Side-chain swaps in a minibinder against an Appr-1-p processing protein

The target was an Appr-1-p processing protein from Spirochaetales, possibly a single domain of it.

Target sequence: MQNPIQINFEEIDSYIKLEFCYEALKTEFDIKEPTPNYASINDYLKQSDEILQDNIRNLILSKQLDEVEVYKKADVDRKLFSKIRTQPDYHPNKNTLLKLCLAMNLNTDETENLLKSAGYSLSKSLRSDLILRYCIGHKIFDVITVNQILDHYREKVI

Starting binder sequence: MFYVARLIRELNDMIYDGKSKKEIKKFYDKESKKVLKYYKDYGTKKEAEKAASTLKEVYDILFN

Structure prediction before any mutation:
């Protein structure tokens, strides 16, 4: 067994504190954010109107993923995963989708796009979502490790 | 306080992108001087003081 990912809590703490410092300054001085410069696959994915089922299918195909490995890594029941993939009327909760995103090793843009297709988002105003952004950006995809970080900050685990 | 906010965003983007603390410190040292000079030269006294105090807080977050 490789040693567990070494969690840099000092860096995560700095990341969270800087974001809140930015938000405080923006609010106090009514600073308007510059328009982000979208010049990548990120911009393309954010413009997608895909329904959730198509998005998941396309990710599994494009990344050549094994569906069994995906739901097992996500700790999502086989029948639940099948329902999510095939039933347009079924709306999974955000945490279930986040576990699937981690299991599929999605980057931040892919994760936000998948969440958007189910009506969710990663907010830069919520500490739990900032932690998820940090984890995904640093390729921390192990749900147990992500939950250890969330628990460290007294946030609900996924 | 636009340039202070922009610098904070850039620094946090560097953390998100996995830049080393050494790289972030080099960037901070260079860019904070430019921002502080800007508000000293073109800002009000209050703006210059707020820029300095905010960037000190940012330094403490990043390197303390």
């Amino acid at each position: 067994m490789q040693n567990p990912i070494q969690i840099n809590f000092e860096e995560i703490d700095s990341y969270i504190k800087l974001e809140f410092c930015y938000e405080a300054l923006k609010t106090e001085f009514d600073i308007k954010e510059p328009t982000p410069n979208y010049a990548s696959i990120n911009d393309y994915l954010k413009q997608s109107d895909e329904i959730l089922q198509d998005n998941i299918r396309n990710l599994i195909l494009s990344k050549q993923l094994d569906e069994v490995e995906v739901y097992k890594k996500a700790d999502v029941d086989r029948k639940l995963f099948s329902k999510i993939r095939t039933q347009p009327d079924y709306h999974p909760n955000k945490n279930t989708l986040l576990k699937l995103c981690l299991a599929m090793n999605l980057n931040t843009d892919e994760t936000e796009n998948l969440l958007k297709s189910a009506g969710y988002s990663l907010s830069k105003s919520l500490r739990s979502d900032l932690i998820l952004r940090y984890c995904i950006g640093h390729k921390i995809f192990d749900v147990i490790t992500v939950n250890q970080i969330l628990d460290h900050y007294r946030e609900k685990v996924i | 306080m636009f340039y202070v906010a922009r610098l904070i965003r850039e620094l946090n983007d560097m953390i998100y992108d996995g830049k080393s603390k050494k790289e972030i410190k080099k960037f901070y040292d260079k860019e904070s001087k430019k921002v502080l000079k800007y508000y000293k030269d073109y800002g009000t006294k209050k703006e210059a003081e707020k820029a300095a105090s905010t960037l000190k807080e940012v330094y403490d977050i990043l390197f303390n």

All structures and binding outcomes here were computed, not measured.

1. The first candidate put tryptophan in place of binder Leu11, tyrosine in place of Asn12 and histidine in place of Lys50. Leu11 had grazed target Leu18, Asn12 had hydrogen-bonded to target Glu19 and the Tyr15 backbone, and Lys50 had paired with target Glu28. The calculation strongly disfavored it, and the starting design remained the parent sequence. No reliable complex emerged, perhaps because two large rings crowded the first helix.

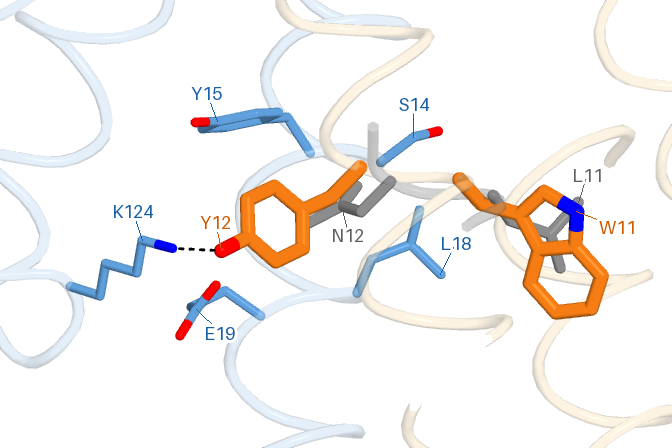
Tyrosine at binder position 12 and tryptophan at 11 near target Tyr15, Leu18 and Glu19, with old side chains gray, new ones orange and target residues blue. Dashes in these pictures mark polar contacts in a single prediction; the description keeps to bonds found in a majority of the models.

2. Isoleucine went in place of binder Phe2, tyrosine in place of Ile8 and glutamine in place of Leu11. Ile8 had rested against target Leu18 and Tyr22, while Phe2 and Leu11 made only glancing contacts. This scored far below the parent sequence, with no dependable placement. Tyrosine may have been too large for that hydrophobic patch.

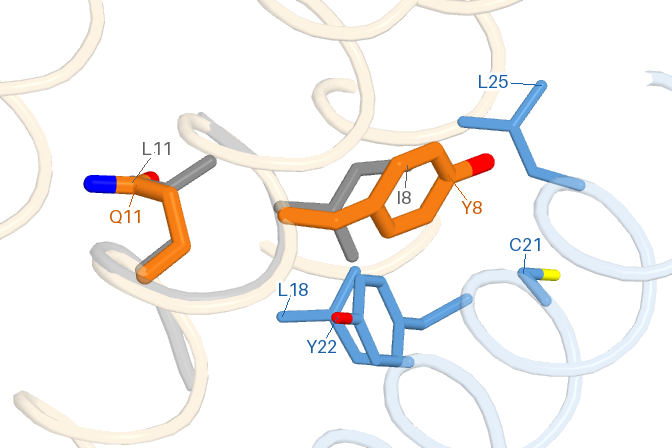
Tyrosine at binder position 8 and glutamine at 11, with target Leu18, Cys21, Tyr22 and Leu25.

3. Next came phenylalanine in place of binder Met1, histidine in place of Asn12 and threonine in place of Ile15. Met1 had covered target Leu25 and Phe29, Asn12 had met Tyr15, Leu18 and Glu19, and Ile15 had lain across Glu11, Ser14 and Tyr15. It was a much poorer predicted binder. Its position was uncertain, but threonine plausibly offered too little nonpolar surface.

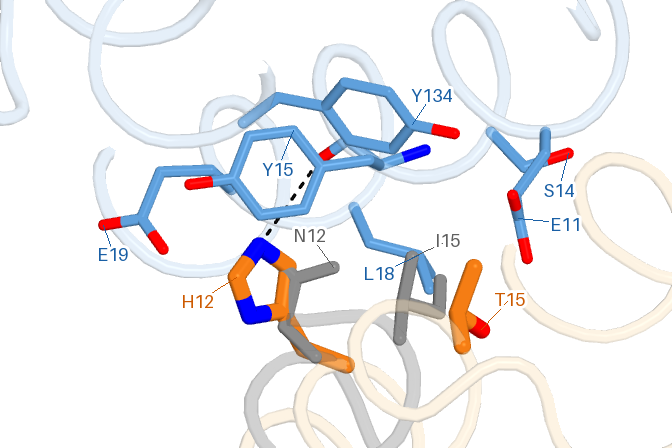
Histidine at binder position 12 and threonine at 15, with target Glu11, Ser14, Tyr15 and Leu18.

4. This candidate had serine in place of both binder Val4 and Asn12, and lysine in place of Leu11. Val4 had touched target Leu25, and the other two had bordered target Leu18. It was heavily disfavored by the calculation and found no convincing fit. Making two hydrophobic positions polar could have weakened the interface or the fold.

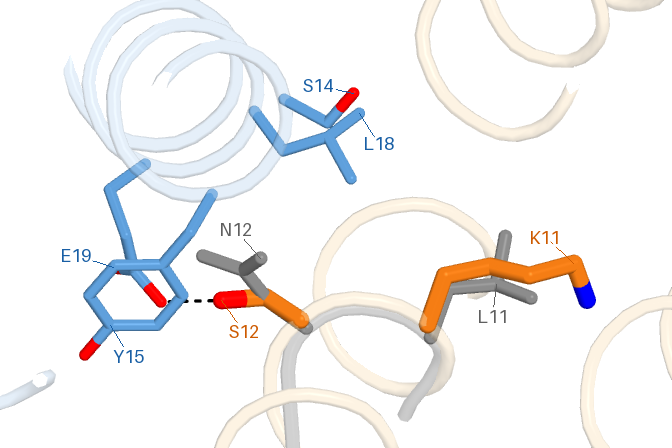
Serine at binder position 12 and lysine at 11, with target Ser14, Tyr15, Leu18 and Glu19.

5. The swaps were serine in place of binder Arg9, methionine in place of Glu57 and asparagine in place of Leu62. Arg9 had formed a salt bridge with target Glu19 and leaned on Tyr22, Glu57 had brushed Cys21, and Leu62 had packed against Leu18. The candidate scored below the parent sequence. Ser9 kept only the Tyr22 contact, and Asn62 hardly reached target Leu18; either loss might have mattered.

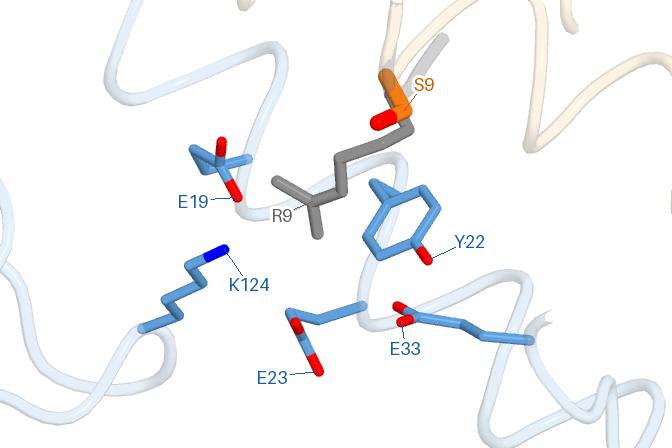
Serine at binder position 9, with target Glu19, Tyr22 and Lys124.

6. Histidine was tried in place of binder Arg9, phenylalanine in place of Asn12 and arginine in place of Lys50. The first two had bonded to target Glu19, the third to Glu28. A far poorer predicted binder resulted, with no credible arrangement. Removing both partners of Glu19 while adding a ring at 12 was a possible cause.

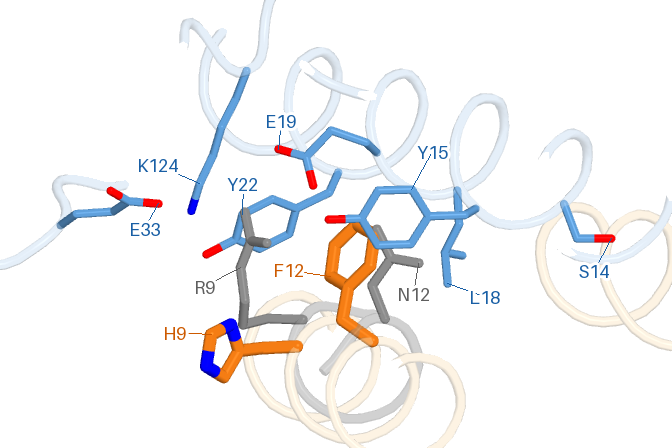
Phenylalanine at binder position 12 and histidine at 9, with target Tyr15, Leu18, Glu19 and Tyr22.

7. Here valine stood in place of both binder Phe2 and Ala5, and methionine in place of Arg9. Phe2 had skimmed target Ile31, Ala5 had nestled against Tyr22 and Ile31, and Arg9 had bridged to Glu19. The calculation disfavored it. Val5 additionally reached target Leu25 and Lys26, and Met9 reached Pro34, but the salt bridge went and binder Met1 left target Leu25. The extra packing apparently did not compensate.

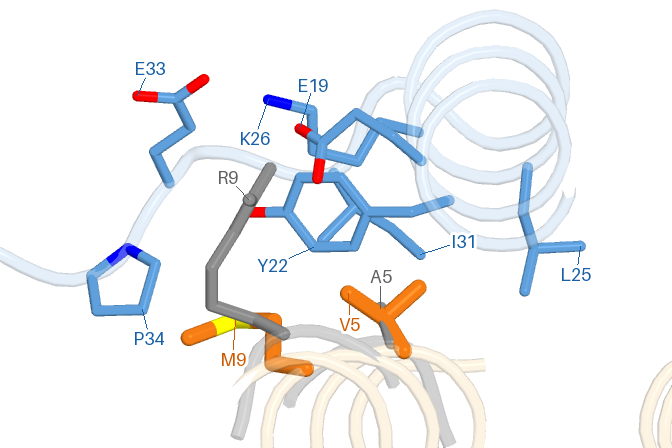
Valine at binder position 5 and methionine at 9, with target Tyr22, Leu25, Lys26, Ile31 and Pro34.

8. This one carried aspartate in place of binder Arg9, isoleucine in place of Lys50 and arginine in place of Ile61. Arg9 and Lys50 had paired with target Glu19 and Glu28, and Ile61 had packed against Ser14, Lys17 and Leu18. It scored well below the parent sequence, without a trustworthy complex. Repulsion was a likely factor, with Asp9 near target Glu19 and Arg61 near target Lys17.

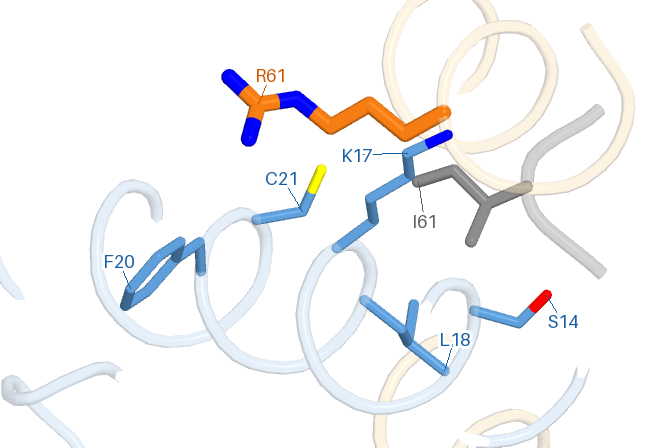
Arginine at binder position 61, with target Ser14, Lys17 and Leu18.

9. Phenylalanine went in place of both binder Leu11 and Ile15, and asparagine in place of Lys50. Leu11 had just reached target Leu18, Ile15 had covered Glu11, Ser14 and Tyr15, and Lys50 had contacted Glu28 and Phe29. The calculation sharply disfavored the candidate and could not place it reliably. Two rings one helical turn apart may not have fitted.

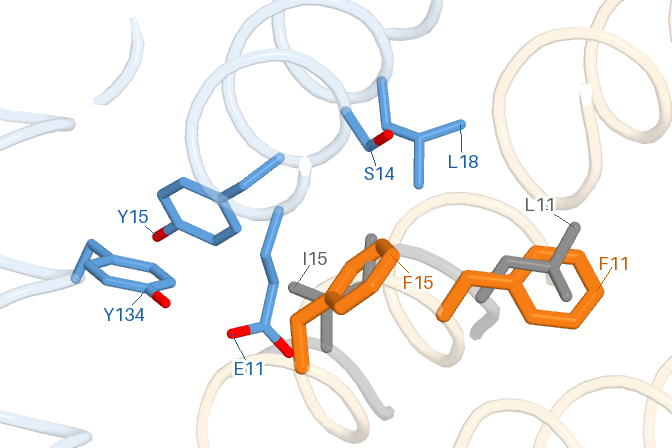
Phenylalanine at binder positions 11 and 15, with target Glu11, Ser14, Tyr15 and Leu18.

10. Arginine in place of binder Asn12 came with glutamine in place of both Lys21 and Lys50. Asn12 had hydrogen-bonded to target Glu19, and the lysines had paired with target Glu10 and Glu28. This was a poorer predicted binder. Arg12 took over the Glu19 salt bridge from binder Arg9, and neither glutamine could replace its lysine's charge, which probably meant a net electrostatic loss.

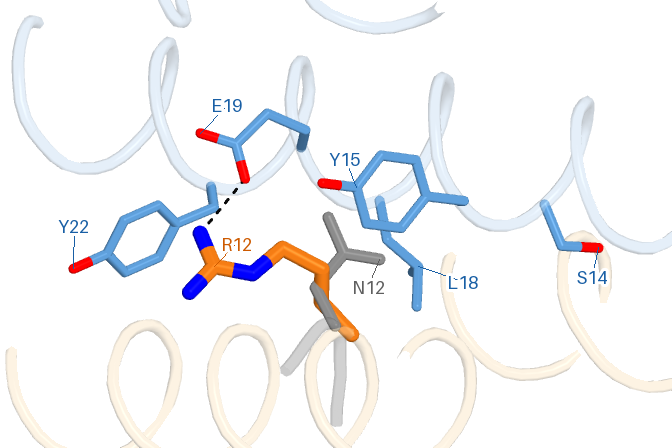
Arginine at binder position 12, with target Tyr15, Leu18 and Glu19.

11. The candidate placed leucine in place of binder Ala5, tyrosine in place of Ile15 and alanine in place of Leu62. These had touched target Tyr22, Tyr15 and Leu18, respectively, among others. It scored far below the parent sequence, and its binding mode was unresolved. Added bulk on the first helix or lost packing on the third could have been responsible.

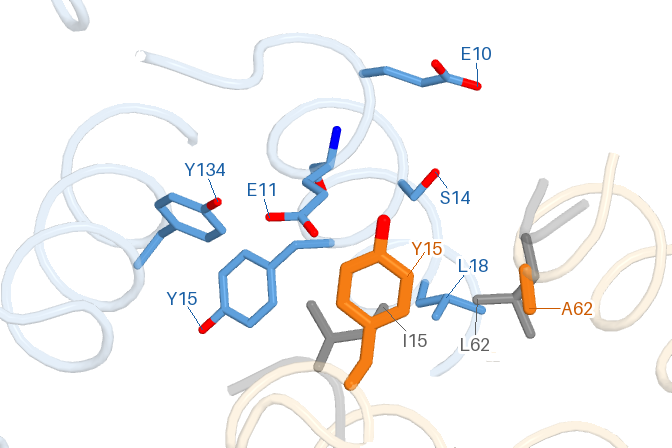
Tyrosine at binder position 15 and alanine at 62, with target Glu11, Ser14, Tyr15 and Leu18.

12. Arginine was put in place of binder Val4, methionine in place of Arg9 and tyrosine in place of Asn12. Val4 had lain against target Leu25, and the others had bonded to Glu19. The result was a much poorer predicted binder with no settled orientation. Every ring tried at 12 had accompanied such a collapse, suggesting limited room, though none was tested alone.

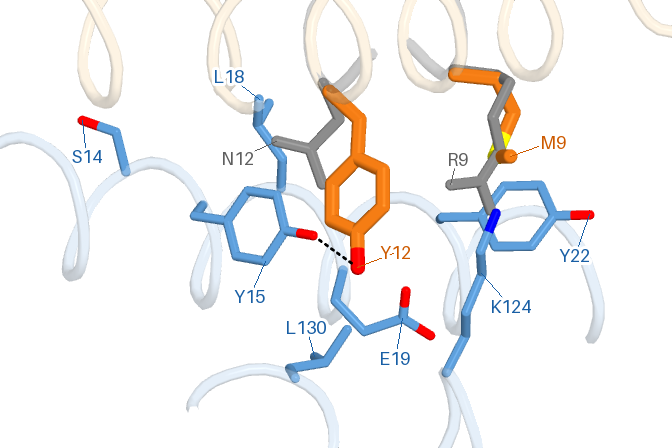
Tyrosine at binder position 12 and methionine at 9, with target Tyr15, Leu18, Glu19 and Tyr22.

13. The swaps were valine in place of binder Ile8, tryptophan in place of Arg9 and arginine in place of Lys21. Ile8 had contacted target Leu18 and Tyr22, while Arg9 and Lys21 had paired with Glu19 and Glu10. It scored about level with the parent sequence, which was kept. Val8 added target Cys21 and Trp9 lay on Tyr22, but both salt bridges vanished. Neither seemed essential, perhaps because packing made up for them.

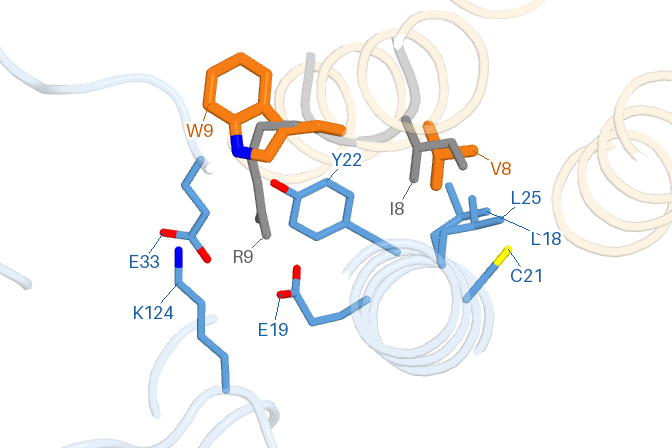
Valine at binder position 8 and tryptophan at 9, with target Leu18, Glu19, Cys21 and Tyr22.

14. Glutamine went in place of binder Phe2, alanine in place of Asn12 and isoleucine in place of Leu62. Phe2 had grazed target Ile31, Asn12 had hydrogen-bonded to Tyr15 and Glu19, and Leu62 had touched Leu18. The calculation favored this candidate, and it became the parent sequence. Ala12, Ile62 and now binder Ile15 all packed against target Leu18, and binder Tyr16 gained a hydrogen bond to the target Arg133 backbone. Small, nonpolar, helix-favoring alanine may have let the helix settle better, although its effect was not isolated.

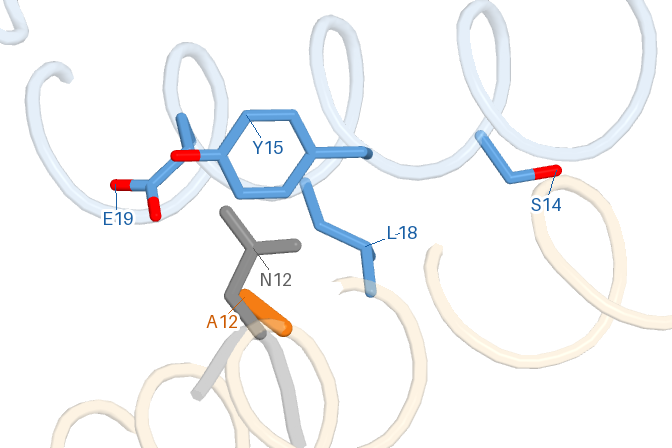
Alanine at binder position 12, with target Ser14, Tyr15, Leu18 and Glu19.

15. Histidine in place of binder Arg9 joined glutamate in place of Ala12 and isoleucine in place of Val58. Arg9 had bridged to target Glu19, and the other two had rested on Leu18. It scored below the new parent sequence. Ile58 kept its contact, but His9 lost the bridge and Glu12 sat beside target Glu19, where like charges probably repelled.

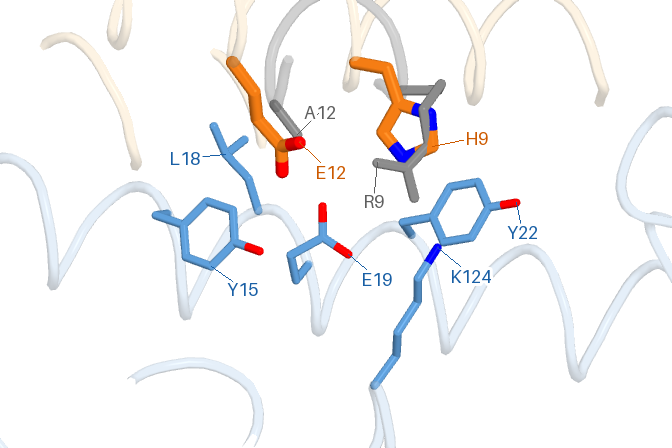
Glutamate at binder position 12 and histidine at 9, with target Tyr15, Leu18, Glu19 and Tyr22.

16. This candidate had methionine in place of binder Ile15, serine in place of Gly18 and valine in place of Ile61. Ile15 had spanned target Glu11, Ser14, Tyr15 and Leu18, Gly18 had brushed Glu11 from a loop, and Ile61 had met Ser14, Lys17 and Leu18. The calculation disfavored it. Val61 kept those partners and Ser18 hydrogen-bonded to target His138, but Met15 lost Glu11 and Leu18, hinting that isoleucine's shape fitted better.

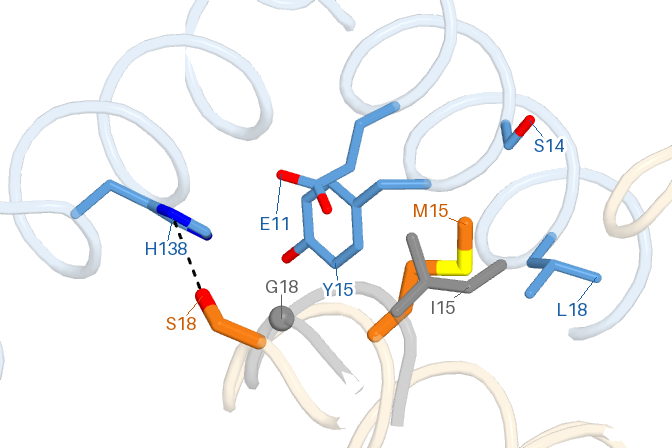
Methionine at binder position 15 and serine at 18, with target Glu11, Ser14, Tyr15, Leu18 and His138.

17. Histidine went in place of binder Tyr16, alanine in place of Lys22 and valine in place of Thr54. Tyr16 had packed against target Tyr15, Arg133, Tyr134 and Gly137, hydrogen-bonding to Thr108 and the Arg133 backbone. Lys22 had no lasting contact, and Thr54 had skimmed target Cys21. This was a far better predicted binder and became the parent sequence. His16 kept both hydrogen bonds with a smaller ring, Val54 lightly touched target Cys21 and Leu25, and binder Ile15 regained a backbone hydrogen bond to target His138. A snugger fit at 16 was plausible, but these modest changes did not fully explain the gain.

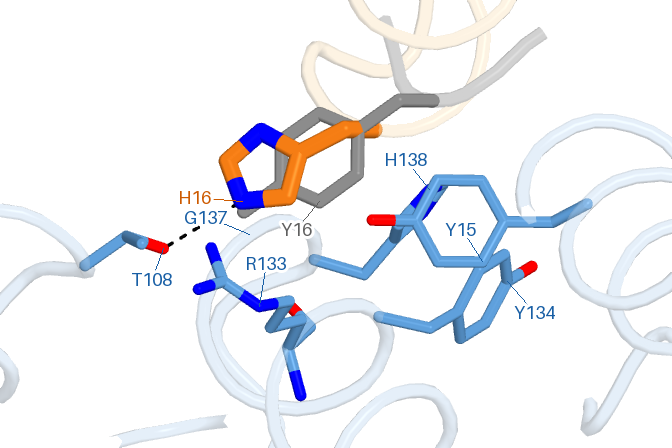
Histidine at binder position 16, with target Tyr15, Thr108, Arg133, Tyr134 and Gly137.

Candidate 17 was the best overall, a far better predicted binder than the start, with a confidently modelled interface. It carried Gln2, Ala12, His16, Ala22, Val54 and Ile62.

Final binder sequence: MQYVARLIRELADMIHDGKSKAEIKKFYDKESKKVLKYYKDYGTKKEAEKAASVLKEVYDIIFN

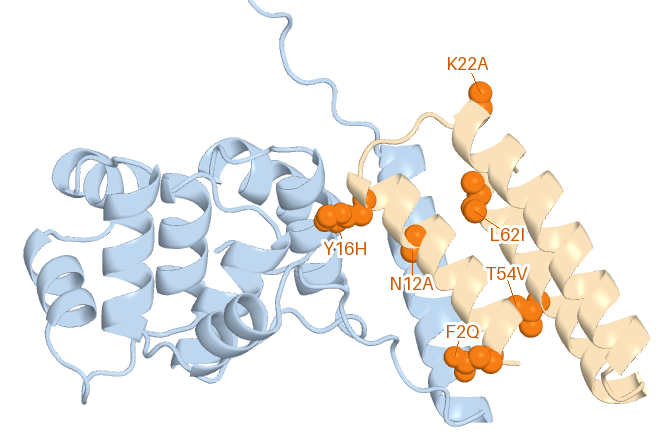
The final complex, with the target pale blue, the binder pale orange and side chains that differ from the start as orange spheres.

The predictions favored modestly sized hydrophobic side chains along the target's Leu18, Tyr22, Leu25 and Phe29, supplied by binder Met1, Val4, Ala5, Ile8, Val58, Ile61 and Ile62. They also favored alanine at binder position 12, isoleucine at 15, and at 16 a compact ring able to hydrogen-bond to target Thr108 and the Arg133 backbone. Binder Arg9 and Lys50 complemented target Glu19 and Glu28, though a candidate with tryptophan at 9 held level.

The calculation disfavored candidates with rings at binder positions 11, 12 or 15, acidic swaps facing target Glu19, polar residues at 4, 61 or 62, or any replacement tried for Leu11 or Lys50. Because swaps always came in groups, these preferences remained inferences about individual positions.